# Side-chain recognition in a minibinder for a Flavobacterium protein

The target was a carboxypeptidase regulatory-like domain-containing protein from an unclassified Flavobacterium, possibly a single domain of it, and the binder was an 82-residue minibinder.

Target sequence: MFRILLFFLISALSFSQTHTITGVISDAINKPLESANIIAKPLQEKANLKFAIEDNKGRYRLELDKGVKYEITVSYIRFVEEILFLEPNSTFATYDFKLKPTG

Starting binder sequence: MDMVLKLLKIVAEYEKLDEKEIERLVKLIEKLAKKLVDDEIDEREARKVLKEAGLDPQLQEAVMFLVKAYKQELKEAKKENQ

In silico complex, binder last:
Amino acid sequence: MFRILLFFLISALSFSQTHTITGVISDAINKPLESANIIAKPLQEKANLKFAIEDNKGRYRLELDKGVKYEITVSYIRFVEEILFLEPNSTFATYDFKLKPTG
Amino acid sequence: MDMVLKLLKIVAEYEKLDEKEIERLVKLIEKLAKKLVDDEIDEREARKVLKEAGLDPQLQEAVMFLVKAYKQELKEAKKENQ
Repeated sequence: MFRILLFFLISALSFSQTHTITGVISDAINKPLESANIIAKPLQEKANLKFAIEDNKGRYRLELDKGVKYEITVSYIRFVEEILFLEPNSTFATYDFKLKPTG
Repeated sequence: MDMVLKLLKIVAEYEKLDEKEIERLVKLIEKLAKKLVDDEIDEREARKVLKEAGLDPQLQEAVMFLVKAYKQELKEAKKENQ
């Protein structure tokens, strides 16, 4: 009896715990930067790092934990990295990044 | 490997890895990425190597991400040399 009730409570919490962000990573003239790297570092100790690699059309998909604030770093070879601070508060959001070349 | 080393620094700082662990991971990332780009192993086999190296699941996922990032750098270098 007790274990069945606990299982239902855990399942309900898991269903509502993620947020998805998507977007396009491109250069200054909107050319997609294929295989750009995304790291989301939590700004708290009890959360996990999250990762994405942009696809061949310049799109990424990143699943984040609800209620966690992240420092998101977007990196591409020979481009200046972009940083976004984000606390996801909706189930789905779009964030596009435009990177500048280094020197 | 400059960009991949910067990404590893983010991972190492968050996971609180010491210098010996970082050096070991650099060698492992290099080895696996080179084998992947040469088709000596696939991703399933690379993930098995990471598990057998004793990395916890979160670190396995982080290192696999870095391996794939370095594999892409090696692929671009190969294309330029052909």

The target site combined strand residues, including Asn37, Ile39, Lys41, Phe51 and Ile53, with loop residues such as Leu49 and Ile77. The binder presented helix 1 to the region around Ile39, Lys41 and Leu49, while helix 4 ran past Phe51, Ile53 and Ser35. All structures and outcomes here reflect a model's prediction of the interface, not laboratory measurements. Each round modified the current lead, initially the starting design, and was compared with it.

## 1. Gln72→Arg

Binder Gln72, in helix 4, rested against target Ser35. Replacing it with arginine left computed binding essentially unchanged, and the mutation was not kept. Arginine also lay against Ser35, and its positive charge apparently found nothing further to exploit.

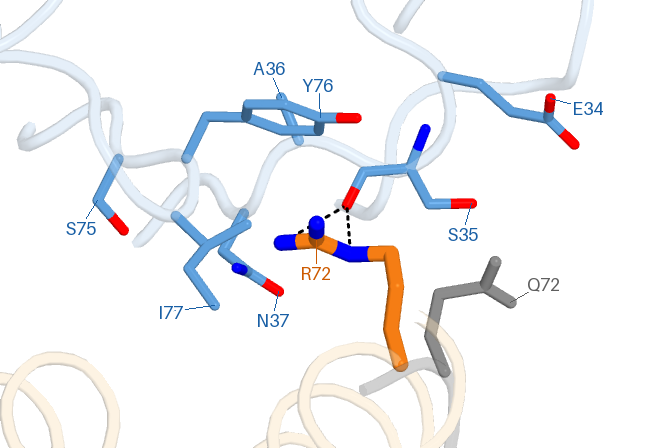
Gln72→Arg near target Ser35, Asn37 and Ile77, with the old side chain in gray, the new one in orange and target residues in blue. The close-ups each come from a single predicted structure, whose polar contacts are dashed; the text counts only contacts that most of the models share.

## 2. Ile10→Gln

In helix 1, binder Ile10 lay against target Lys41 and Thr73. The glutamine variant was inferior by the score and was dropped. Gln10 only grazed target Ile39. Lysine and threonine both offer nonpolar carbon surface despite their polar groups, and a compact hydrophobic side chain probably covered it better than a flexible amide.

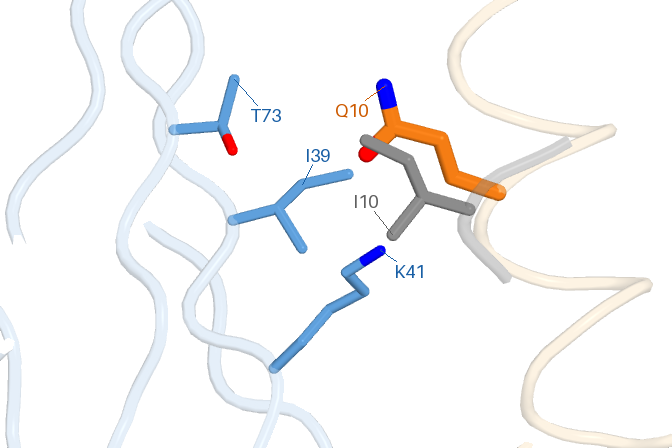
Ile10→Gln with target Ile39, Lys41 and Thr73.

## 3. Phe65→Val

Binder Phe65 projected from helix 4 onto target Asn37, Ile38, Ile39, Phe51 and Ile53. With valine there, computed binding went down sharply, and phenylalanine stayed. The model could not place the variant reliably, so its contacts are unknown. Valine was probably too small to span this largely hydrophobic strand surface.

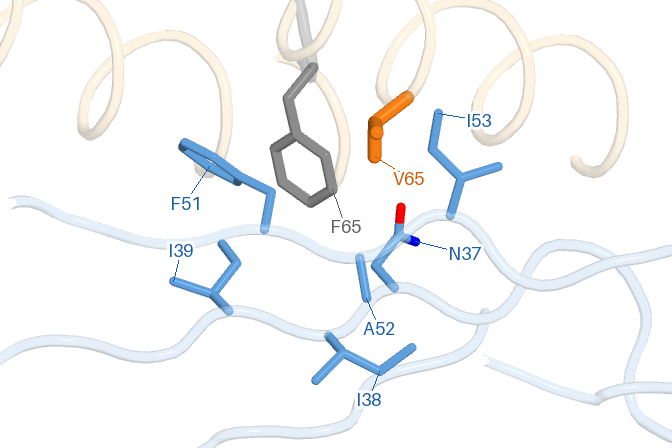
Phe65→Val beside target Asn37, Ile38, Ile39, Phe51 and Ile53.

## 4. Ala69→Thr

One helical turn along, binder Ala69 just brushed target Asn37. Threonine proved inferior by the score and was discarded. No dependable bound arrangement emerged. A side chain branched at its β-carbon may have crowded the approach to Asn37 or strained the helix, but neither explanation could be checked.

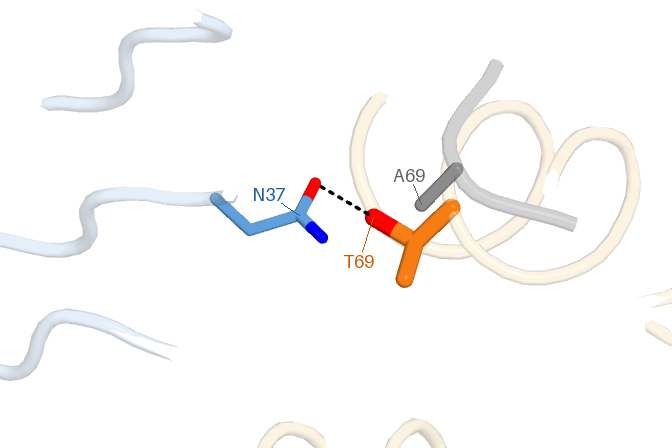
Ala69→Thr next to target Asn37.

## 5. Met3→Ser

Near the start of helix 1, binder Met3 leaned on target Ser75 and Tyr76. The score hardly distinguished the serine variant from the current lead, which kept its methionine. Ser3 made only glancing contact with target Ser75 and Ile77, suggesting that hydrophobic bulk at this edge contributed little.

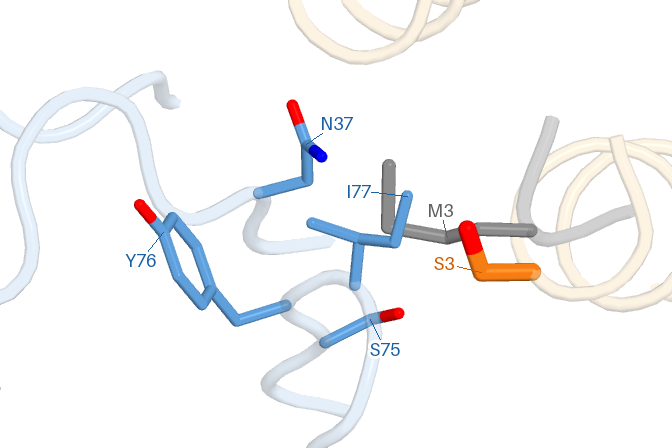
Met3→Ser with target Ser75, Tyr76 and Ile77.

## 6. Lys6→Arg

Binder Lys6, in helix 1, had no persistent partner on the target. Computed binding went up with arginine, and this variant became the current lead. Arg6 formed a salt bridge to target Glu81. Because both residues are positive, the gain probably came from geometry: arginine reaches slightly farther, and its flat guanidinium group pairs well with a carboxylate.

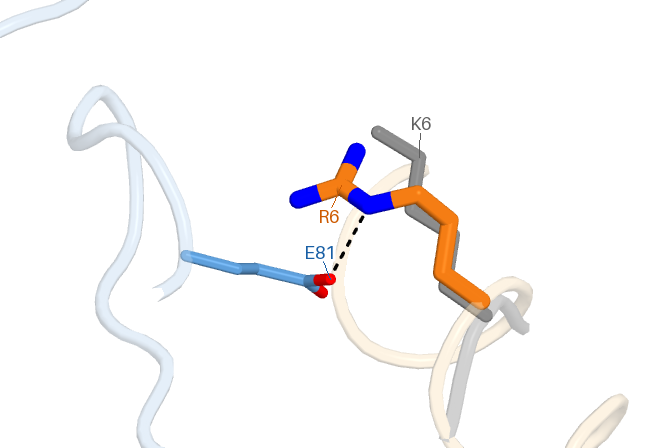
Lys6→Arg and target Glu81.

## 7. Tyr14→His

At the far end of helix 1, binder Tyr14 contacted target Lys41, Pro42 and Leu49 and hydrogen-bonded to the backbone of Gln44 and Ala47. The histidine variant was superior by the score and took over as the current lead.

His14 retained Pro42, Leu49 and the Ala47 hydrogen bond, giving up Lys41 and Gln44. Binder Glu13 now formed a salt bridge with target Lys41, and binder Lys16 formed one with target Glu45. Target Ile39 also exchanged binder Leu7 for Ile10 as a neighbor. The smaller ring may have let the helix settle where these charges could pair, outweighing its own lost contacts.

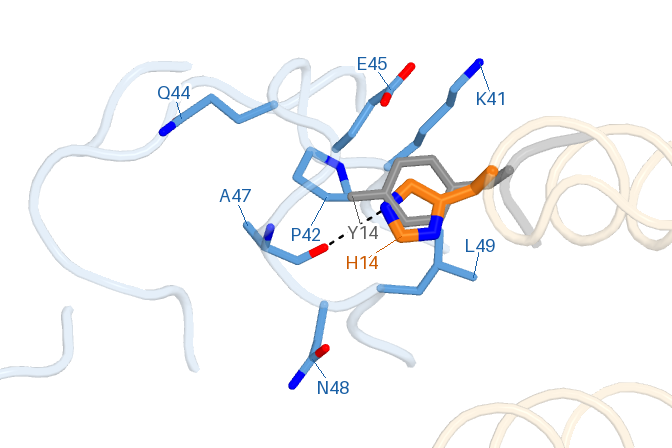
Tyr14→His among target Lys41, Pro42, Gln44, Glu45, Ala47 and Leu49.

## 8. Glu61→Leu + Glu73→Val

Both mutations lay in helix 4, where binder Glu61 skimmed target Phe51 and binder Glu73 sat against target Ile77. Computed binding held roughly level, and neither was adopted. Leu61 still only skimmed Phe51, while Val73 kept the Ile77 contact. Making these side chains hydrophobic apparently added little useful packing, although opposing effects could have cancelled.

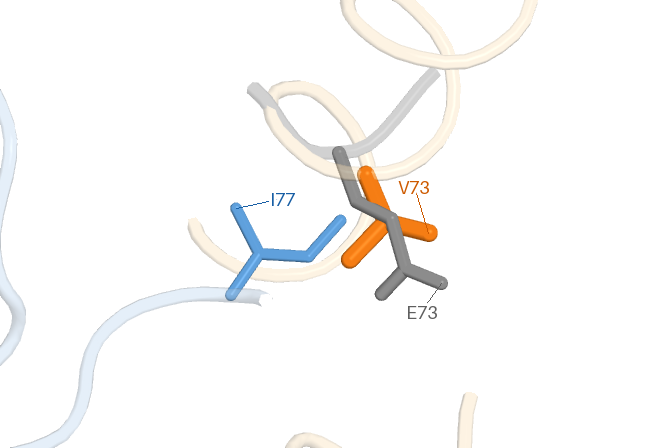
Glu73→Val beside target Ile77.

## 9. Glu73→Leu + Glu80→Leu

Binder Glu73 adjoined target Ile77, and binder Glu80, farther along helix 4, formed a salt bridge with target Arg78. The double leucine variant was inferior by the score and was set aside. Leu73 maintained contact with Ile77, but Leu80 had no lasting partner, and binder Ile10 lost target Thr73. The missing salt bridge was a plausible cause, though neither mutation was tested alone.

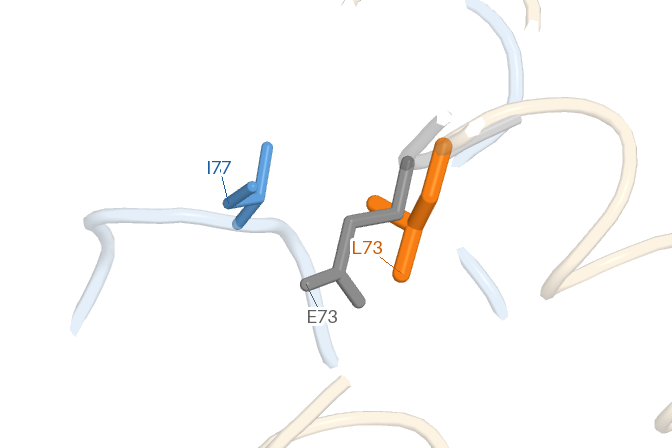
Glu73→Leu beside target Ile77.

## 10. Tyr70→Arg + Glu76→Ala

Neither binder Tyr70 nor binder Glu76, both in helix 4, engaged the target consistently. Together the mutations sent computed binding up, and both entered the current lead.

Arg70 remained unengaged, and Ala76 lightly touched target Ile77. The clearer change was at binder Gln72, which gained hydrogen bonds to target Asn37 and the backbone of Ser35. A subtle repositioning of the helix may have brought its amide into register, but the credit could not be divided between the mutations.

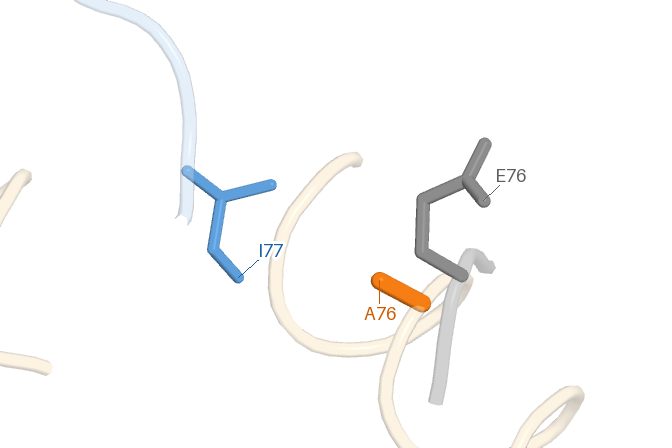
Glu76→Ala near target Ile77.

## 11. Glu45→Gln

The binder's own Glu45, in helix 3, made no sustained contact with the target. Neutralizing it produced a near tie by the score, so the current lead stood. Gln45 was equally detached, consistent with a charge too remote to matter.

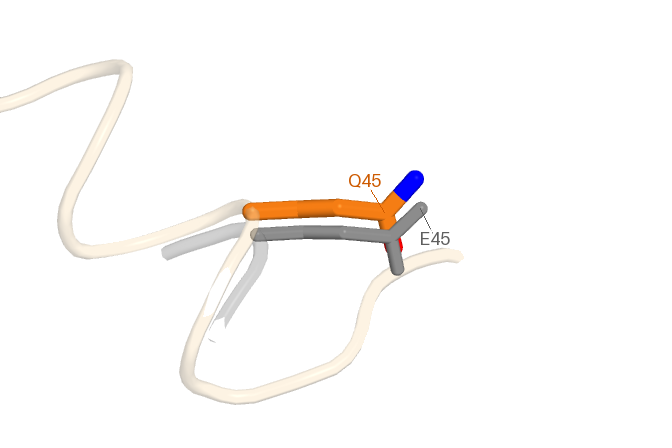
Binder Glu45→Gln, with no target residue close enough to be drawn.

## 12. Arg6→Gln + Ile10→Phe

In helix 1, binder Arg6 lay against target Glu81 and formed a salt bridge with it, while Ile10 covered target Ile39, Lys41 and Thr73. Computed binding went down steeply for the pair, which was rejected. The model found no trustworthy placement for this variant. Glutamine cannot form the salt bridge, and phenylalanine may have been too bulky for isoleucine's niche; either or both could have been responsible.

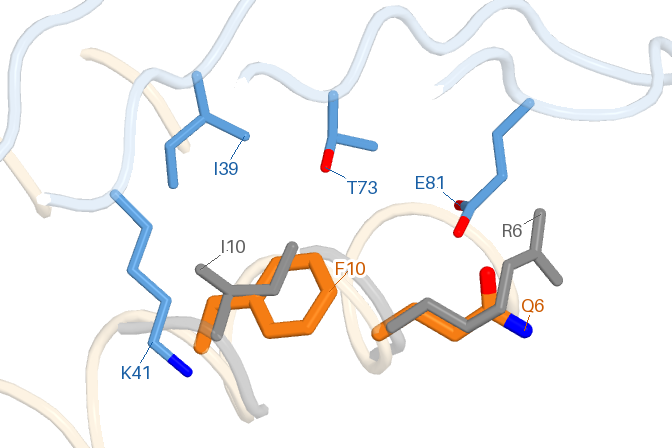
Arg6→Gln + Ile10→Phe with target Ile39, Lys41, Thr73 and Glu81.

## 13. Phe65→Thr

Binder Phe65 still spanned target Asn37, Ile38, Ile39, Phe51 and Ile53. By the score, threonine was far inferior, and it was not retained. Thr65 reached only Phe51. Binder Gln72 lost its packing against target Ser35 and its bond to Asn37, instead contacting Ile77 and hydrogen-bonding to its backbone, while binder Leu7 replaced Ile10 at target Ile39. These shifts suggested that the large ring helped position both helices.

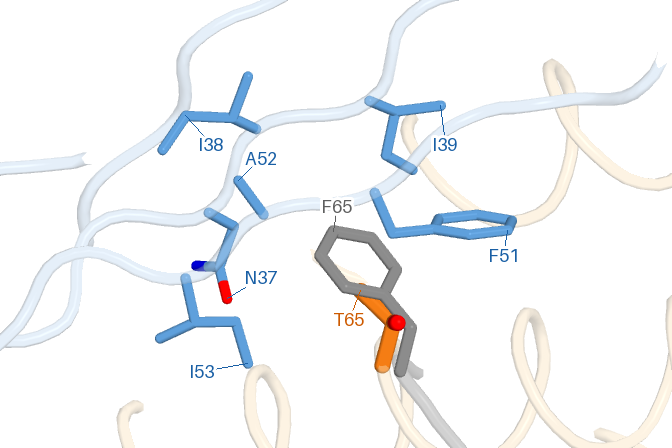
Phe65→Thr beside target Asn37, Ile38, Ile39, Phe51 and Ile53.

## 14. Ala62→Ile + Glu73→Asp

In helix 4, binder Ala62 sat against target Phe51 and binder Glu73 against target Ile77. A large drop in computed binding followed, and the current lead was kept.

Ile62 touched target Leu49 as well as Phe51, whereas the shorter Asp73 scarcely reached Ile77. Contacts also disappeared between binder Met3 and target Ile77, binder Glu61 and target Phe51, and binder Phe65 and target Ile38. Isoleucine may have wedged the helix away from the surface, although aspartate, a poor helix former, could have contributed.

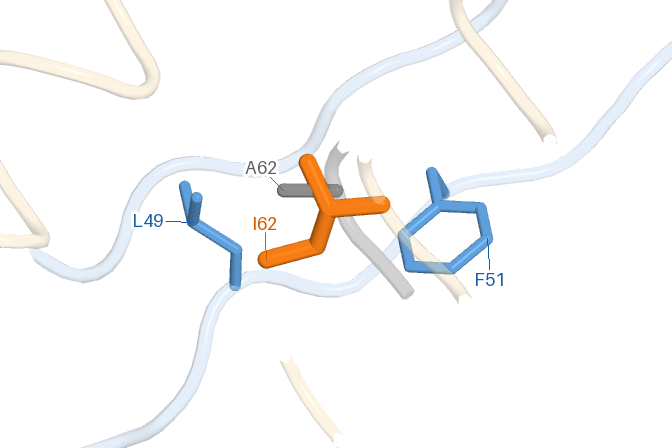
Ala62→Ile with target Leu49 and Phe51.

## 15. Phe65→Leu

Leucine was next placed at binder position 65, where phenylalanine covered target Asn37 to Ile39, Phe51 and Ile53. Computed binding went down, though less than with valine or threonine, and phenylalanine again stayed.

Leu65 reached only Ile39 and Phe51. Binder Lys68 lost target Ile53, Gln72 no longer rested against target Ser35, and Leu7 took Ile10's place at target Ile39. Across the substitutions, size and shape appeared decisive: leucine filled more of the space than the smaller residues but lacked the breadth of an aromatic ring.

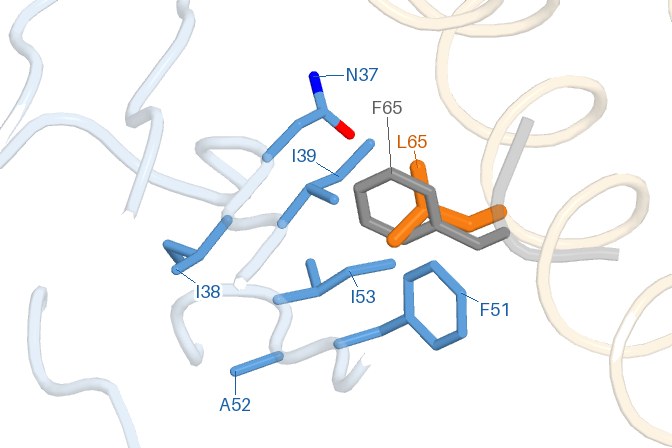
Phe65→Leu beside target Asn37, Ile38, Ile39, Phe51 and Ile53.

## 16. Asp38→Lys

Binder Asp38, in helix 2, had no regular contact with the target. Reversing its charge made no appreciable difference to computed binding, and the mutation was not carried forward. Lys38 likewise stayed clear of the interface. A hydrogen bond from binder Gln58 to the backbone of target Leu49, seen in the starting design, reappeared without evident benefit.

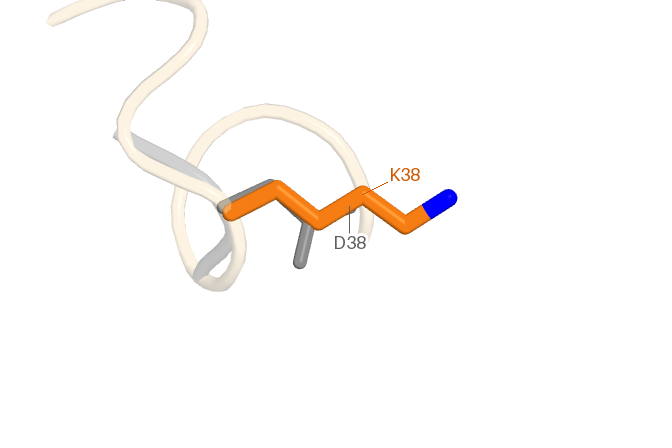
Binder Asp38→Lys, with no target residue near enough to be shown.

## 17. Ala62→Ser + Gln72→Arg

Binder Ala62 abutted target Phe51, while binder Gln72 lay against target Ser35 and hydrogen-bonded to its backbone and to Asn37. This combination was inferior by the score, leaving the current lead in place.

Ser62 still met Phe51, and Arg72 kept the hydrogen bonds but packed against target Ile53 instead of Ser35. Binder Lys68 lost Ile53, and Phe65 lost target Ile38. In helix 1, Leu7 replaced Ile10 at target Ile39, and His14 gained target Lys41. Since arginine had been neutral in round 1, suspicion fell on the polar serine facing Phe51. That earlier design lacked the Gln72 hydrogen bonds, however, so arginine could not be cleared.

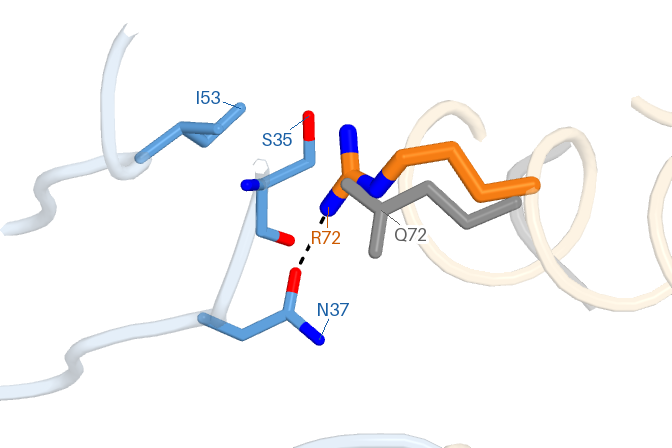
Gln72→Arg with target Ser35, Asn37 and Ile53.

## The final design and the target's preferences

The best design overall came from round 10 and carried Lys6→Arg + Tyr14→His + Tyr70→Arg + Glu76→Ala. It was far superior to the start by the score, and its interface was predicted with confidence.

Final binder sequence: MDMVLRLLKIVAEHEKLDEKEIERLVKLIEKLAKKLVDDEIDEREARKVLKEAGLDPQLQEAVMFLVKARKQELKAAKKENQ

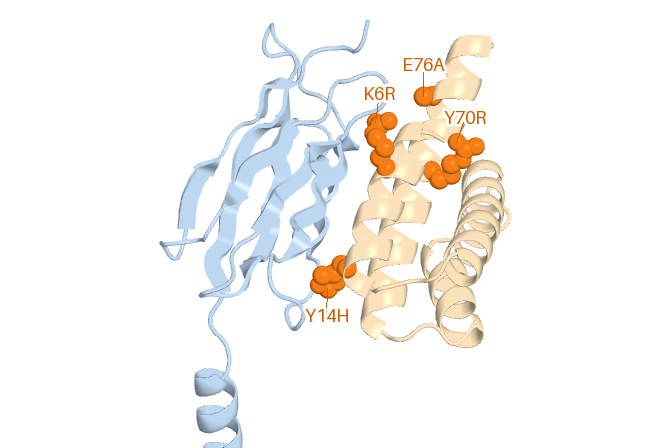
The whole final complex, with the target in pale blue, the binder in pale orange and side chains that differ from the start as orange spheres.

At the center, the predictions favored a broad aromatic side chain at binder position 65, spanning target Ile39, Phe51 and Ile53, and isoleucine at position 10 against target Ile39, Lys41 and Thr73. Alanine was preferred at binder position 69 and probably at 62, although the latter was changed only in pairs.

Around this core, they favored arginine at binder position 6 for target Glu81 and histidine at 14 for the loop around target Ala47. The favored design also paired binder Glu13, Lys16 and Glu80 with target Lys41, Glu45 and Arg78, respectively, and hydrogen-bonded Gln72 to target Ser35 and Asn37. Binder Arg70 and Ala76 were supported only together.

The predictions argued against smaller residues at binder position 65, glutamine at 10 and threonine at 69, and more tentatively against bulk at 10, bulk or polarity at 62, and removal of the salt bridges. Added hydrophobicity at binder positions 61 and 73, and charge changes away from the interface, offered no computed advantage.